The antibody covered a mixed surface on its target, an N-acetyltransferase from Actinomycetes: strands and their connecting loop, a neighbouring helical patch with exposed isoleucines, and a charged stretch near the C-terminus. All structures and binding outcomes described here were predicted by a computer model, not measured.

Target sequence: MTDDNRTNDPAANGDRDRDENETPVRDDNRAIPGDREIEVRDELENNRFALVVDEEYAGFAYYEKFTGMRDFTHTEIEGAFEGQGLSKILIKEALDQAIIAGDEIVATCPAVRRFIRKNPEYRDRVRVNE

Starting antibody Fv, numbered sequentially along each chain: VH: QVQLVQSGAEVKKPGSSVKVSCKASGYTFSRYGLHWVRQAPGQGLEWIGWIISGLGFIEYNEKFKGKATITADESTNTAYMELSSLRSEDTAVYYCARSEDKPGIGYWGQGTLVTVSS VL: DIQMTQSPSTLSASVGDRVTITCRSSQSVTTILGVNFLEWYQQKPGKAPKLLIYKASNLQSGVPARFSGSGSGTEFTLTISSLQPDDFATYYCFQTFGRQYTFGQGTKVEVK

Modelled complex:
Amino acid sequence: MTDDNRTNDPAANGDRDRDENETPVRDDNRAIPGDREIEVRDELENNRFALVVDEEYAGFAYYEKFTGMRDFTHTEIEGAFEGQGLSKILIKEALDQAIIAGDEIVATCPAVRRFIRKNPEYRDRVRVNE
Amino acid sequence: QVQLVQSGAEVKKPGSSVKVSCKASGYTFSRYGLHWVRQAPGQGLEWIGWIISGLGFIEYNEKFKGKATITADESTNTAYMELSSLRSEDTAVYYCARSEDKPGIGYWGQGTLVTVSS
Amino acid sequence: DIQMTQSPSTLSASVGDRVTITCRSSQSVTTILGVNFLEWYQQKPGKAPKLLIYKASNLQSGVPARFSGSGSGTEFTLTISSLQPDDFATYYCFQTFGRQYTFGQGTKVEVK
């Protein structure tokens, strides 16, 4: 991967475009190229994935972790960041990182269930909680 | 630190049942998957199923549904596997084993020999 | 169910040999993200299995560097670069991609 290539970064750190002329992302959860730094961090000590935009917390996907499995229980986006498609970015990155870590998914959170329904390729790693 | 100590060997008649215990220590029992695996004499490993007690999650190998019942008692940090309607082909060593913090089963009990003979 | 088939079933080798064991699955055990849910275990007579490799190629802590794993999709290999006396054992692959986890039938590595 070269830095000269035109790539769509799925997560970039920060959000410098938010305050001035933010492009609405209500109908698309693509990473915002160029100016805004978006990162999703697995904060294991707090049982959550944190969405960070320009070094500022913008939302969380909470989970309960079991060995080989995560139950995603609640997802929230901070009010100032709502309506920008950021929840899709947060959930996608959280699921991707959990799967890369080797975990299976329980989707108690309605937002996560909705994401999986729209992205059925994730179903291979999803378990029904009984 | 992590220890899984299983109940002793059992000799059983066909048609009876057996309940093997697995007492866990050195970790938060409710947070880790605990697997049961068997190995008949001279044969390979067979996965029976697993339980995550804190989630209320149990999954069985289809071959063992109706044969094996996996339970756990969080108050004693003990998992159990009961085998019903025993047959001679159920003679095997039965292992309990704990998942790692990553993929893989890294901690194994000493095994429990169950012998089914008339 | 995802069936796991190892080859060879038995392998005779000498200390110092390079040993390669293959494991084939009836379906892909690789996620859309390229994560391989395939493990390798070593077992010696009378003992419980020991985890060697997870996610097809990651070496478990405390396992000698002469062990390595590779592959993706439906075909995986375990390689011992220079066989040592301690390595005579039976080796199993294990998939955890499906809801039904399955072992391969095993490969016995024995003294030539």

Heavy-chain loops gathered around target F66, T67 and M69, while light-chain loops lay over target I99, I100 and the stretch from E121 to R127. Each mutant was made from, and compared with, the best design so far, called the parent.

## Mutant 1

Heavy-chain Y32W and light-chain T31L together lowered predicted affinity. The tyrosine had rested against target T67, and the threonine against target I99 and R125. Both replacements were larger and may have crowded these sites, but the mutant could not be placed reliably on the target.

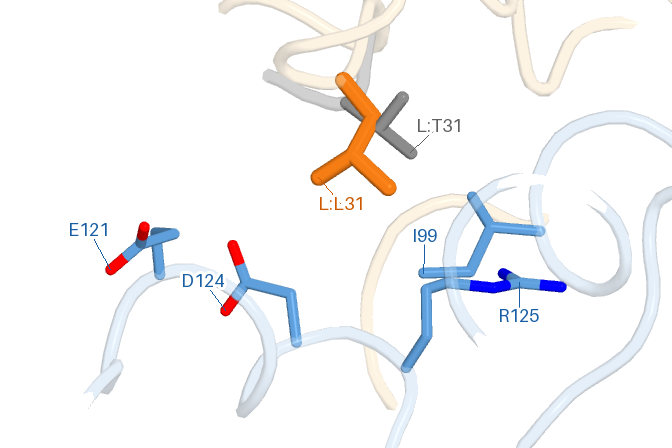
Light-chain T31L, with the old side chain in gray, the new in orange, and target I99, E121, D124 and R125 in blue. In every panel, a dashed line is a polar contact in that particular model; the text follows the consensus of the predictions, so the two can differ.

## Mutant 2

With heavy-chain L55I and G56A, predicted affinity fell. The leucine had contacted target F66, M69 and N129, while the glycine grazed target E130. Branching closer to the backbone or losing glycine's flexibility could have distorted CDR-H2, though no dependable structure emerged to show this.

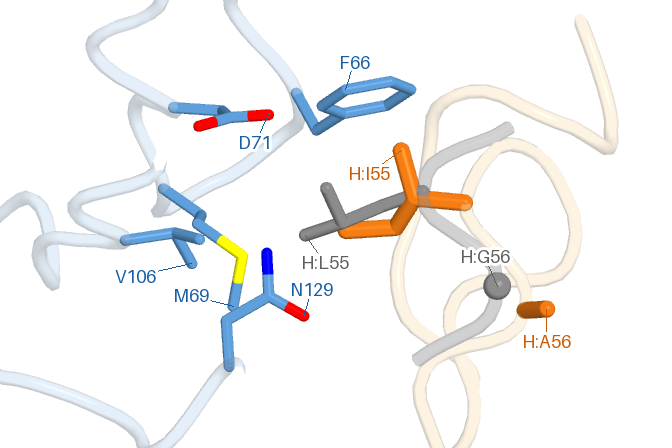
Heavy-chain L55I and G56A beside target F66, M69, D71 and N129.

## Mutant 3

Heavy-chain R31F alone reduced predicted affinity. The arginine had formed a salt bridge with target E64, lain against target F66 and hydrogen-bonded through its backbone to target T67. The new binding geometry was uncertain, but phenylalanine could not supply the charge pair, a likely cause of the loss.

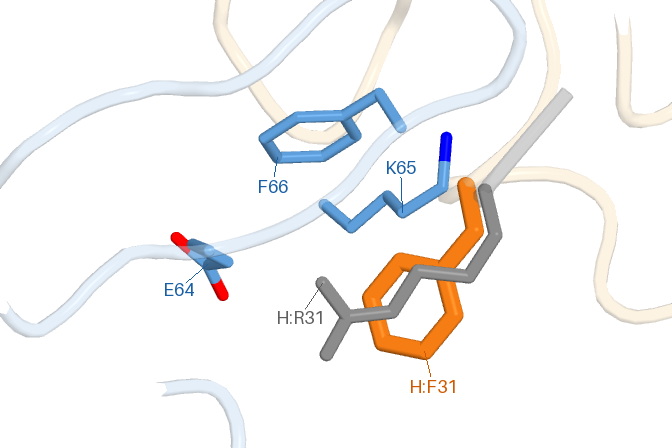
Heavy-chain R31F with target E64, K65 and F66.

## Mutant 4

Combining heavy-chain I52V and P103F brought predicted affinity down, so the starting design remained the parent. The isoleucine had packed against target F66 and M69, and the proline against target G102. Reduced hydrophobic contact or a reshaped CDR-H3 might have been responsible, but the modelled complex was too uncertain to tell.

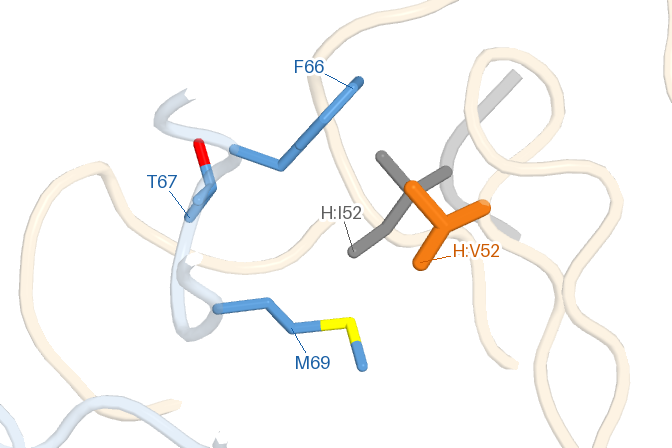
Heavy-chain I52V near target F66, T67 and M69.

## Mutant 5

Light-chain F97Y and R99K raised predicted affinity, and this mutant became the parent. Tyrosine kept the ring contact with target D124 and the backbone bond to target R125, while adding a hydrogen bond to D124. Lysine still bonded to the backbone of target V126, but traded a close approach of like charges at target R127 for a backbone hydrogen bond. Either change could have supplied the gain.

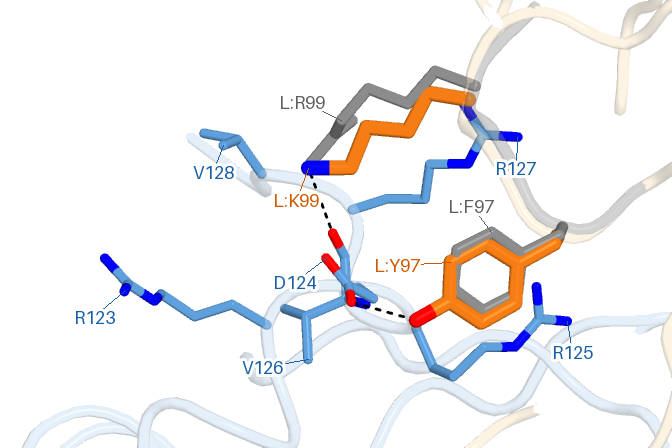
Light-chain F97Y and R99K along target R123 to V128.

## Mutant 6

Heavy-chain E59I and S99G left predicted affinity about level and were not kept. The glutamate's salt bridge to target R127 disappeared, as did most of the serine's contact with target T67. Elsewhere, heavy-chain F57 reached target V106, and light-chain K99 stopped packing against target R127. The salt bridge seemed dispensable, unless other shifts compensated.

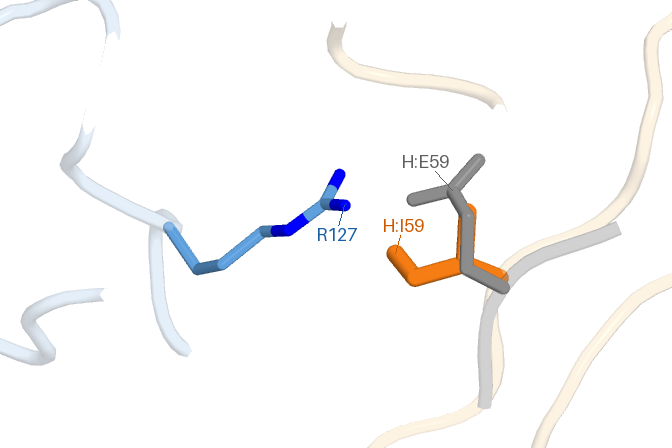
Heavy-chain E59I opposite target R127.

## Mutant 7

After the single change heavy-chain Y32K, predicted affinity fell sharply. The ring that had leaned on target T67 gave way to a flexible, positive side chain, and no reliable binding arrangement was found. Positive charge may have been unwelcome so near heavy-chain R31 and target K65.

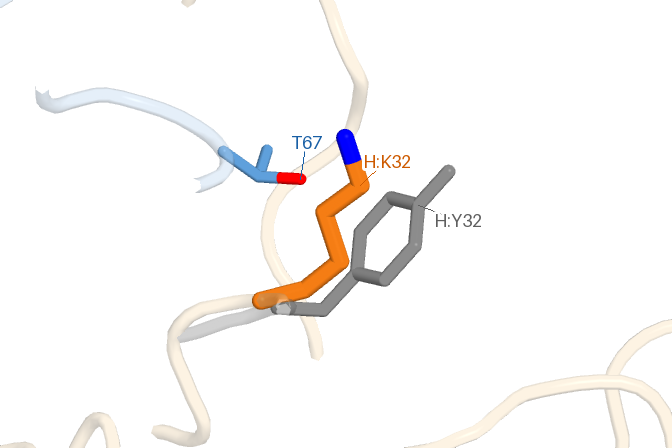
Heavy-chain Y32K laid onto the parent's pose, beside target T67.

## Mutant 8

Heavy-chain G54S with F57Q caused a large drop in predicted affinity. The glycine had only brushed target F66, whereas the phenylalanine had lain across target M69 and R127. Glutamine probably replaced that broad surface poorly, although serine could also have strained the loop; the complex could not be modelled with confidence.

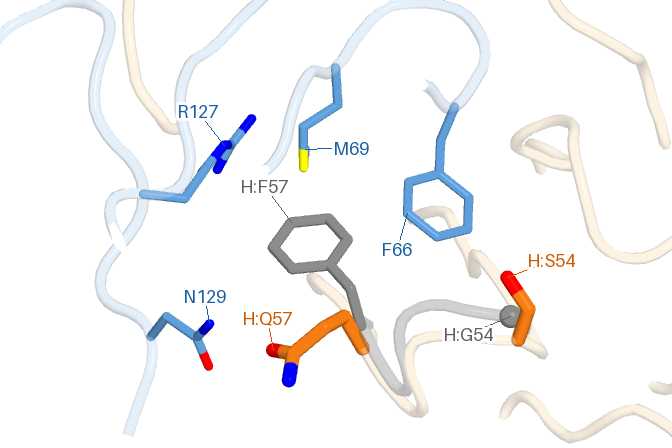
Heavy-chain G54S and F57Q laid onto the parent's pose, with target F66, M69, R127 and N129.

## Mutant 9

Light-chain I32F raised predicted affinity sharply and was carried forward. Isoleucine had packed against target E121 alone, but phenylalanine reached target Y122 as well. The larger, flat ring apparently covered this helix better, outweighing the lost contact between light-chain T31 and target I99.

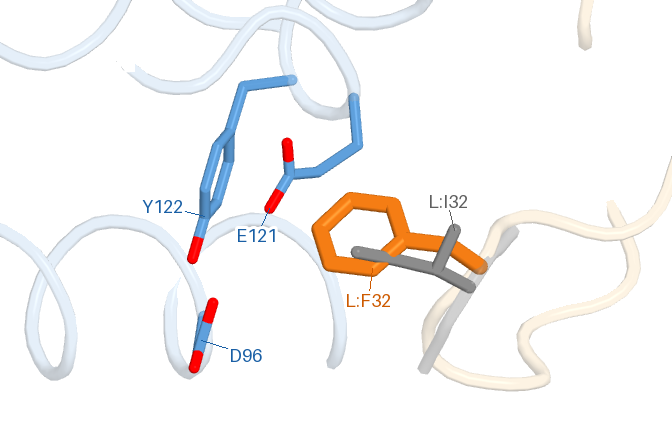
Light-chain I32F among target D96, E121 and Y122.

## Mutant 10

When heavy-chain G56N was paired with light-chain Y101W, predicted affinity fell. Asparagine, like the glycine, only skimmed target N129 and E130. Tryptophan, lacking a hydroxyl, gave up the tyrosine's hydrogen bonds to target E104 and R127, a plausible cost. Heavy-chain L55 also lost contact with target N129, and light-chain K99 its backbone bond to target R127.

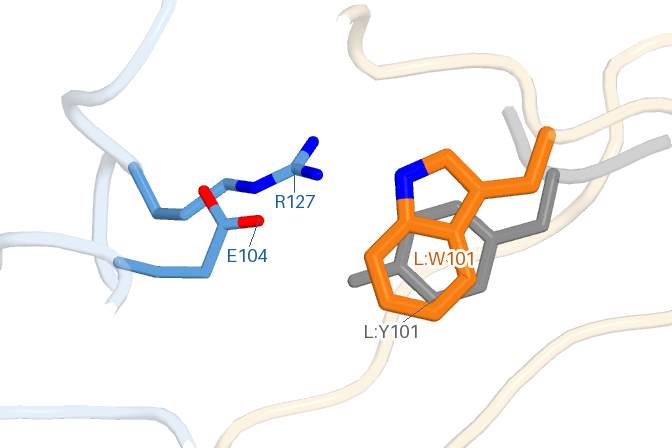
Light-chain Y101W with target E104 and R127.

## Mutant 11

Light-chain G98S and K99R lowered predicted affinity. Serine added nothing to the glycine's faint contact with target R127, while the restored arginine again put positive charge close to that residue. Repulsion would fit mutant 5 too, but neither comparison isolated it, and here heavy-chain L55 also slipped off target N129.

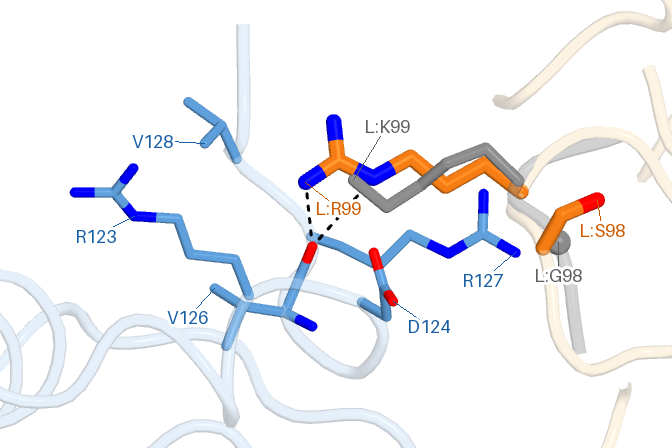
Light-chain G98S and K99R near target V126, R127 and V128.

## Mutant 12

With heavy-chain G56D and light-chain F32P, predicted affinity fell steeply. Aspartate found no steady partner, while proline lost target Y122 and scarcely reached target E121. Removing the ring probably mattered, though the heavy-chain L55 and light-chain K99 contacts lost in mutant 10 vanished here too.

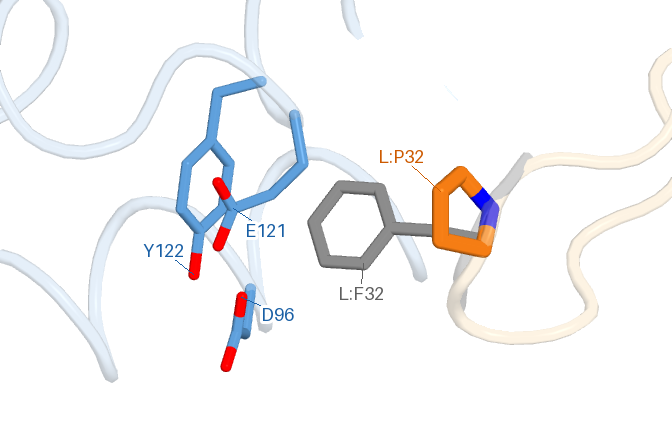
Light-chain F32P with target D96, E121 and Y122.

## Mutant 13

Light-chain F32L and T96S produced a large fall in predicted affinity. Leucine kept the contact with target E121 but not Y122, and serine lost the threonine's backbone hydrogen bond to target R125. Both may have contributed, but an aliphatic side chain had again failed to match the ring's reach.

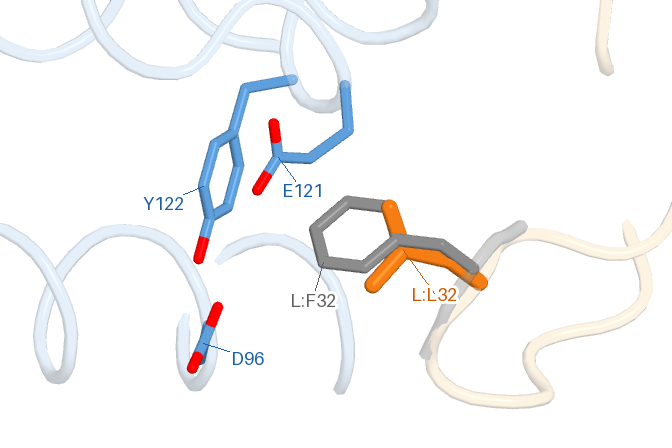
Light-chain F32L beside target D96, E121 and Y122.

## Mutant 14

Light-chain V35L decreased predicted affinity. Valine and leucine both rested on target I100, so the contacts did not explain the result. The smaller, beta-branched valine may simply have suited CDR-L1 better.

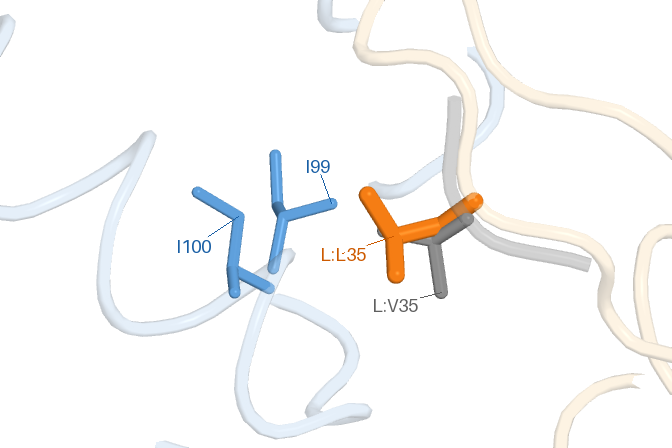
Light-chain V35L next to target I99 and I100.

## Mutant 15

With heavy-chain Y32N and F57Y, predicted affinity rose, giving a new parent. Asparagine preserved the contact with target T67, and tyrosine those with target M69 and R127. Around them, heavy-chain D101 gained a salt bridge to target K65, and backbone hydrogen bonds joined heavy-chain G33 to target T67 and light-chain Y97 to target R127.

These gains apparently outweighed the loss of heavy-chain E59's salt bridge, heavy-chain S99's packing and light-chain K99's bond to target V126. A small, neutral residue at heavy-chain position 32 may have let the loops settle as tryptophan and lysine could not, but neither change was tested alone.

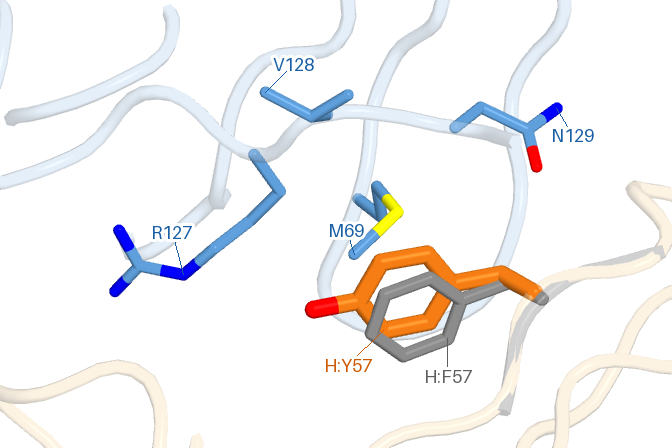
Heavy-chain F57Y with target M69, R127, V128 and N129.

## Mutant 16

Light-chain F37Y and Y101R reduced predicted affinity. The new tyrosine stayed against target G102 and R125 and added hydrogen bonds to the backbone of target I99 and D103. Arginine turned a hydrogen bond with target E104 into a salt bridge, but approached the positive target R127. That repulsion may have offset the gains, as may the loss of heavy-chain D101's salt bridge and light-chain T96's backbone bond.

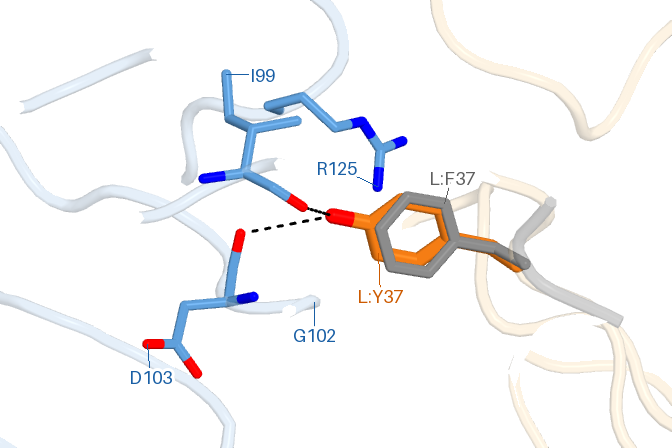
Light-chain F37Y among target I99, G102, D103 and R125.

## Mutant 17

Light-chain L33K together with F37Y lowered predicted affinity. Lysine kept the leucine's contacts with target D96, I99 and I100 and formed a salt bridge to D96, but came close to target K92. Tyrosine hydrogen-bonded to target G102 and E104 while leaving target R125, and heavy-chain P103 lost target G102. As in mutant 16, new polar bonds perhaps failed to repay repulsion and the cost of shedding water.

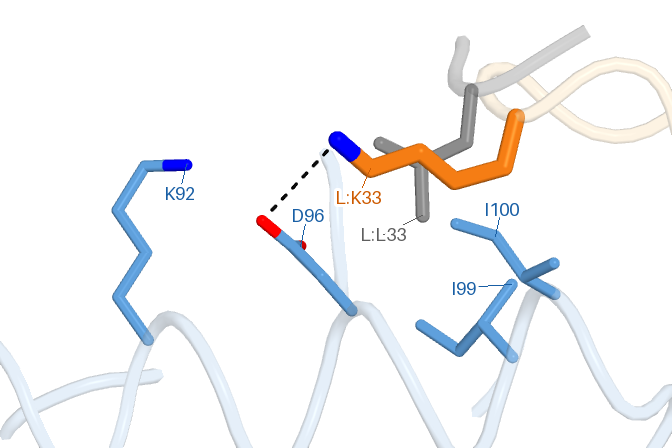
Light-chain L33K with target K92, D96, I99 and I100.

## What the target favored

The best design was mutant 15, with predicted affinity far above the start. It carried heavy-chain Y32N and F57Y and light-chain I32F, F97Y and R99K.

Final sequence: VH: QVQLVQSGAEVKKPGSSVKVSCKASGYTFSRNGLHWVRQAPGQGLEWIGWIISGLGYIEYNEKFKGKATITADESTNTAYMELSSLRSEDTAVYYCARSEDKPGIGYWGQGTLVTVSS VL: DIQMTQSPSTLSASVGDRVTITCRSSQSVTTFLGVNFLEWYQQKPGKAPKLLIYKASNLQSGVPARFSGSGSGTEFTLTISSLQPDDFATYYCFQTYGKQYTFGQGTKVEVK

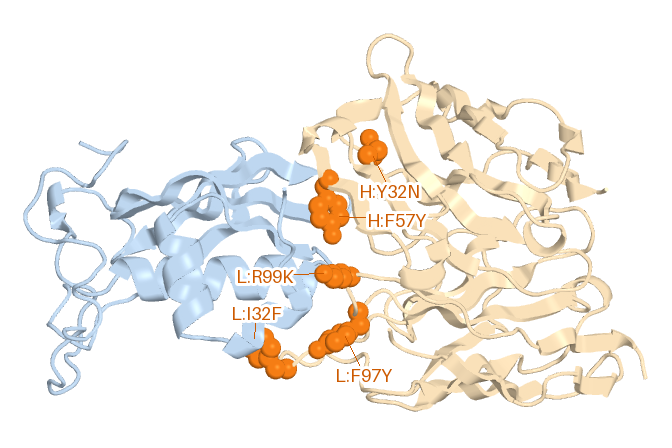
The final complex, with the target pale blue, the antibody pale orange and side chains that differ from the start as orange spheres.

The predictions most clearly favored an aromatic ring at light-chain position 32, spanning target E121 and Y122. Nearby, they favored keeping nonpolar light-chain L33, V35 and F37 over target I99, I100 and G102. Along the charged stretch, the preferred combination was light-chain T96, Y97 and Y101, hydrogen-bonded to target R125, D124 and E104 respectively, with light-chain K99 against target R127.

On the strands, the predictions favored heavy-chain R31 paired with target E64, and heavy-chain D101 with target K65. Hydrophobic heavy-chain W50, I52 and L55, with a ring at position 57, covered target F66 and M69, and a neutral asparagine at heavy-chain position 32 sufficed against target T67.

The predictions disfavored lysine at that position, leucine at light-chain position 35, and mutants that removed the rings at light-chain position 32 or heavy-chain position 57. Mutants that brought positive charge close to target K92 or R127 also fared worse, even when they gained a salt bridge.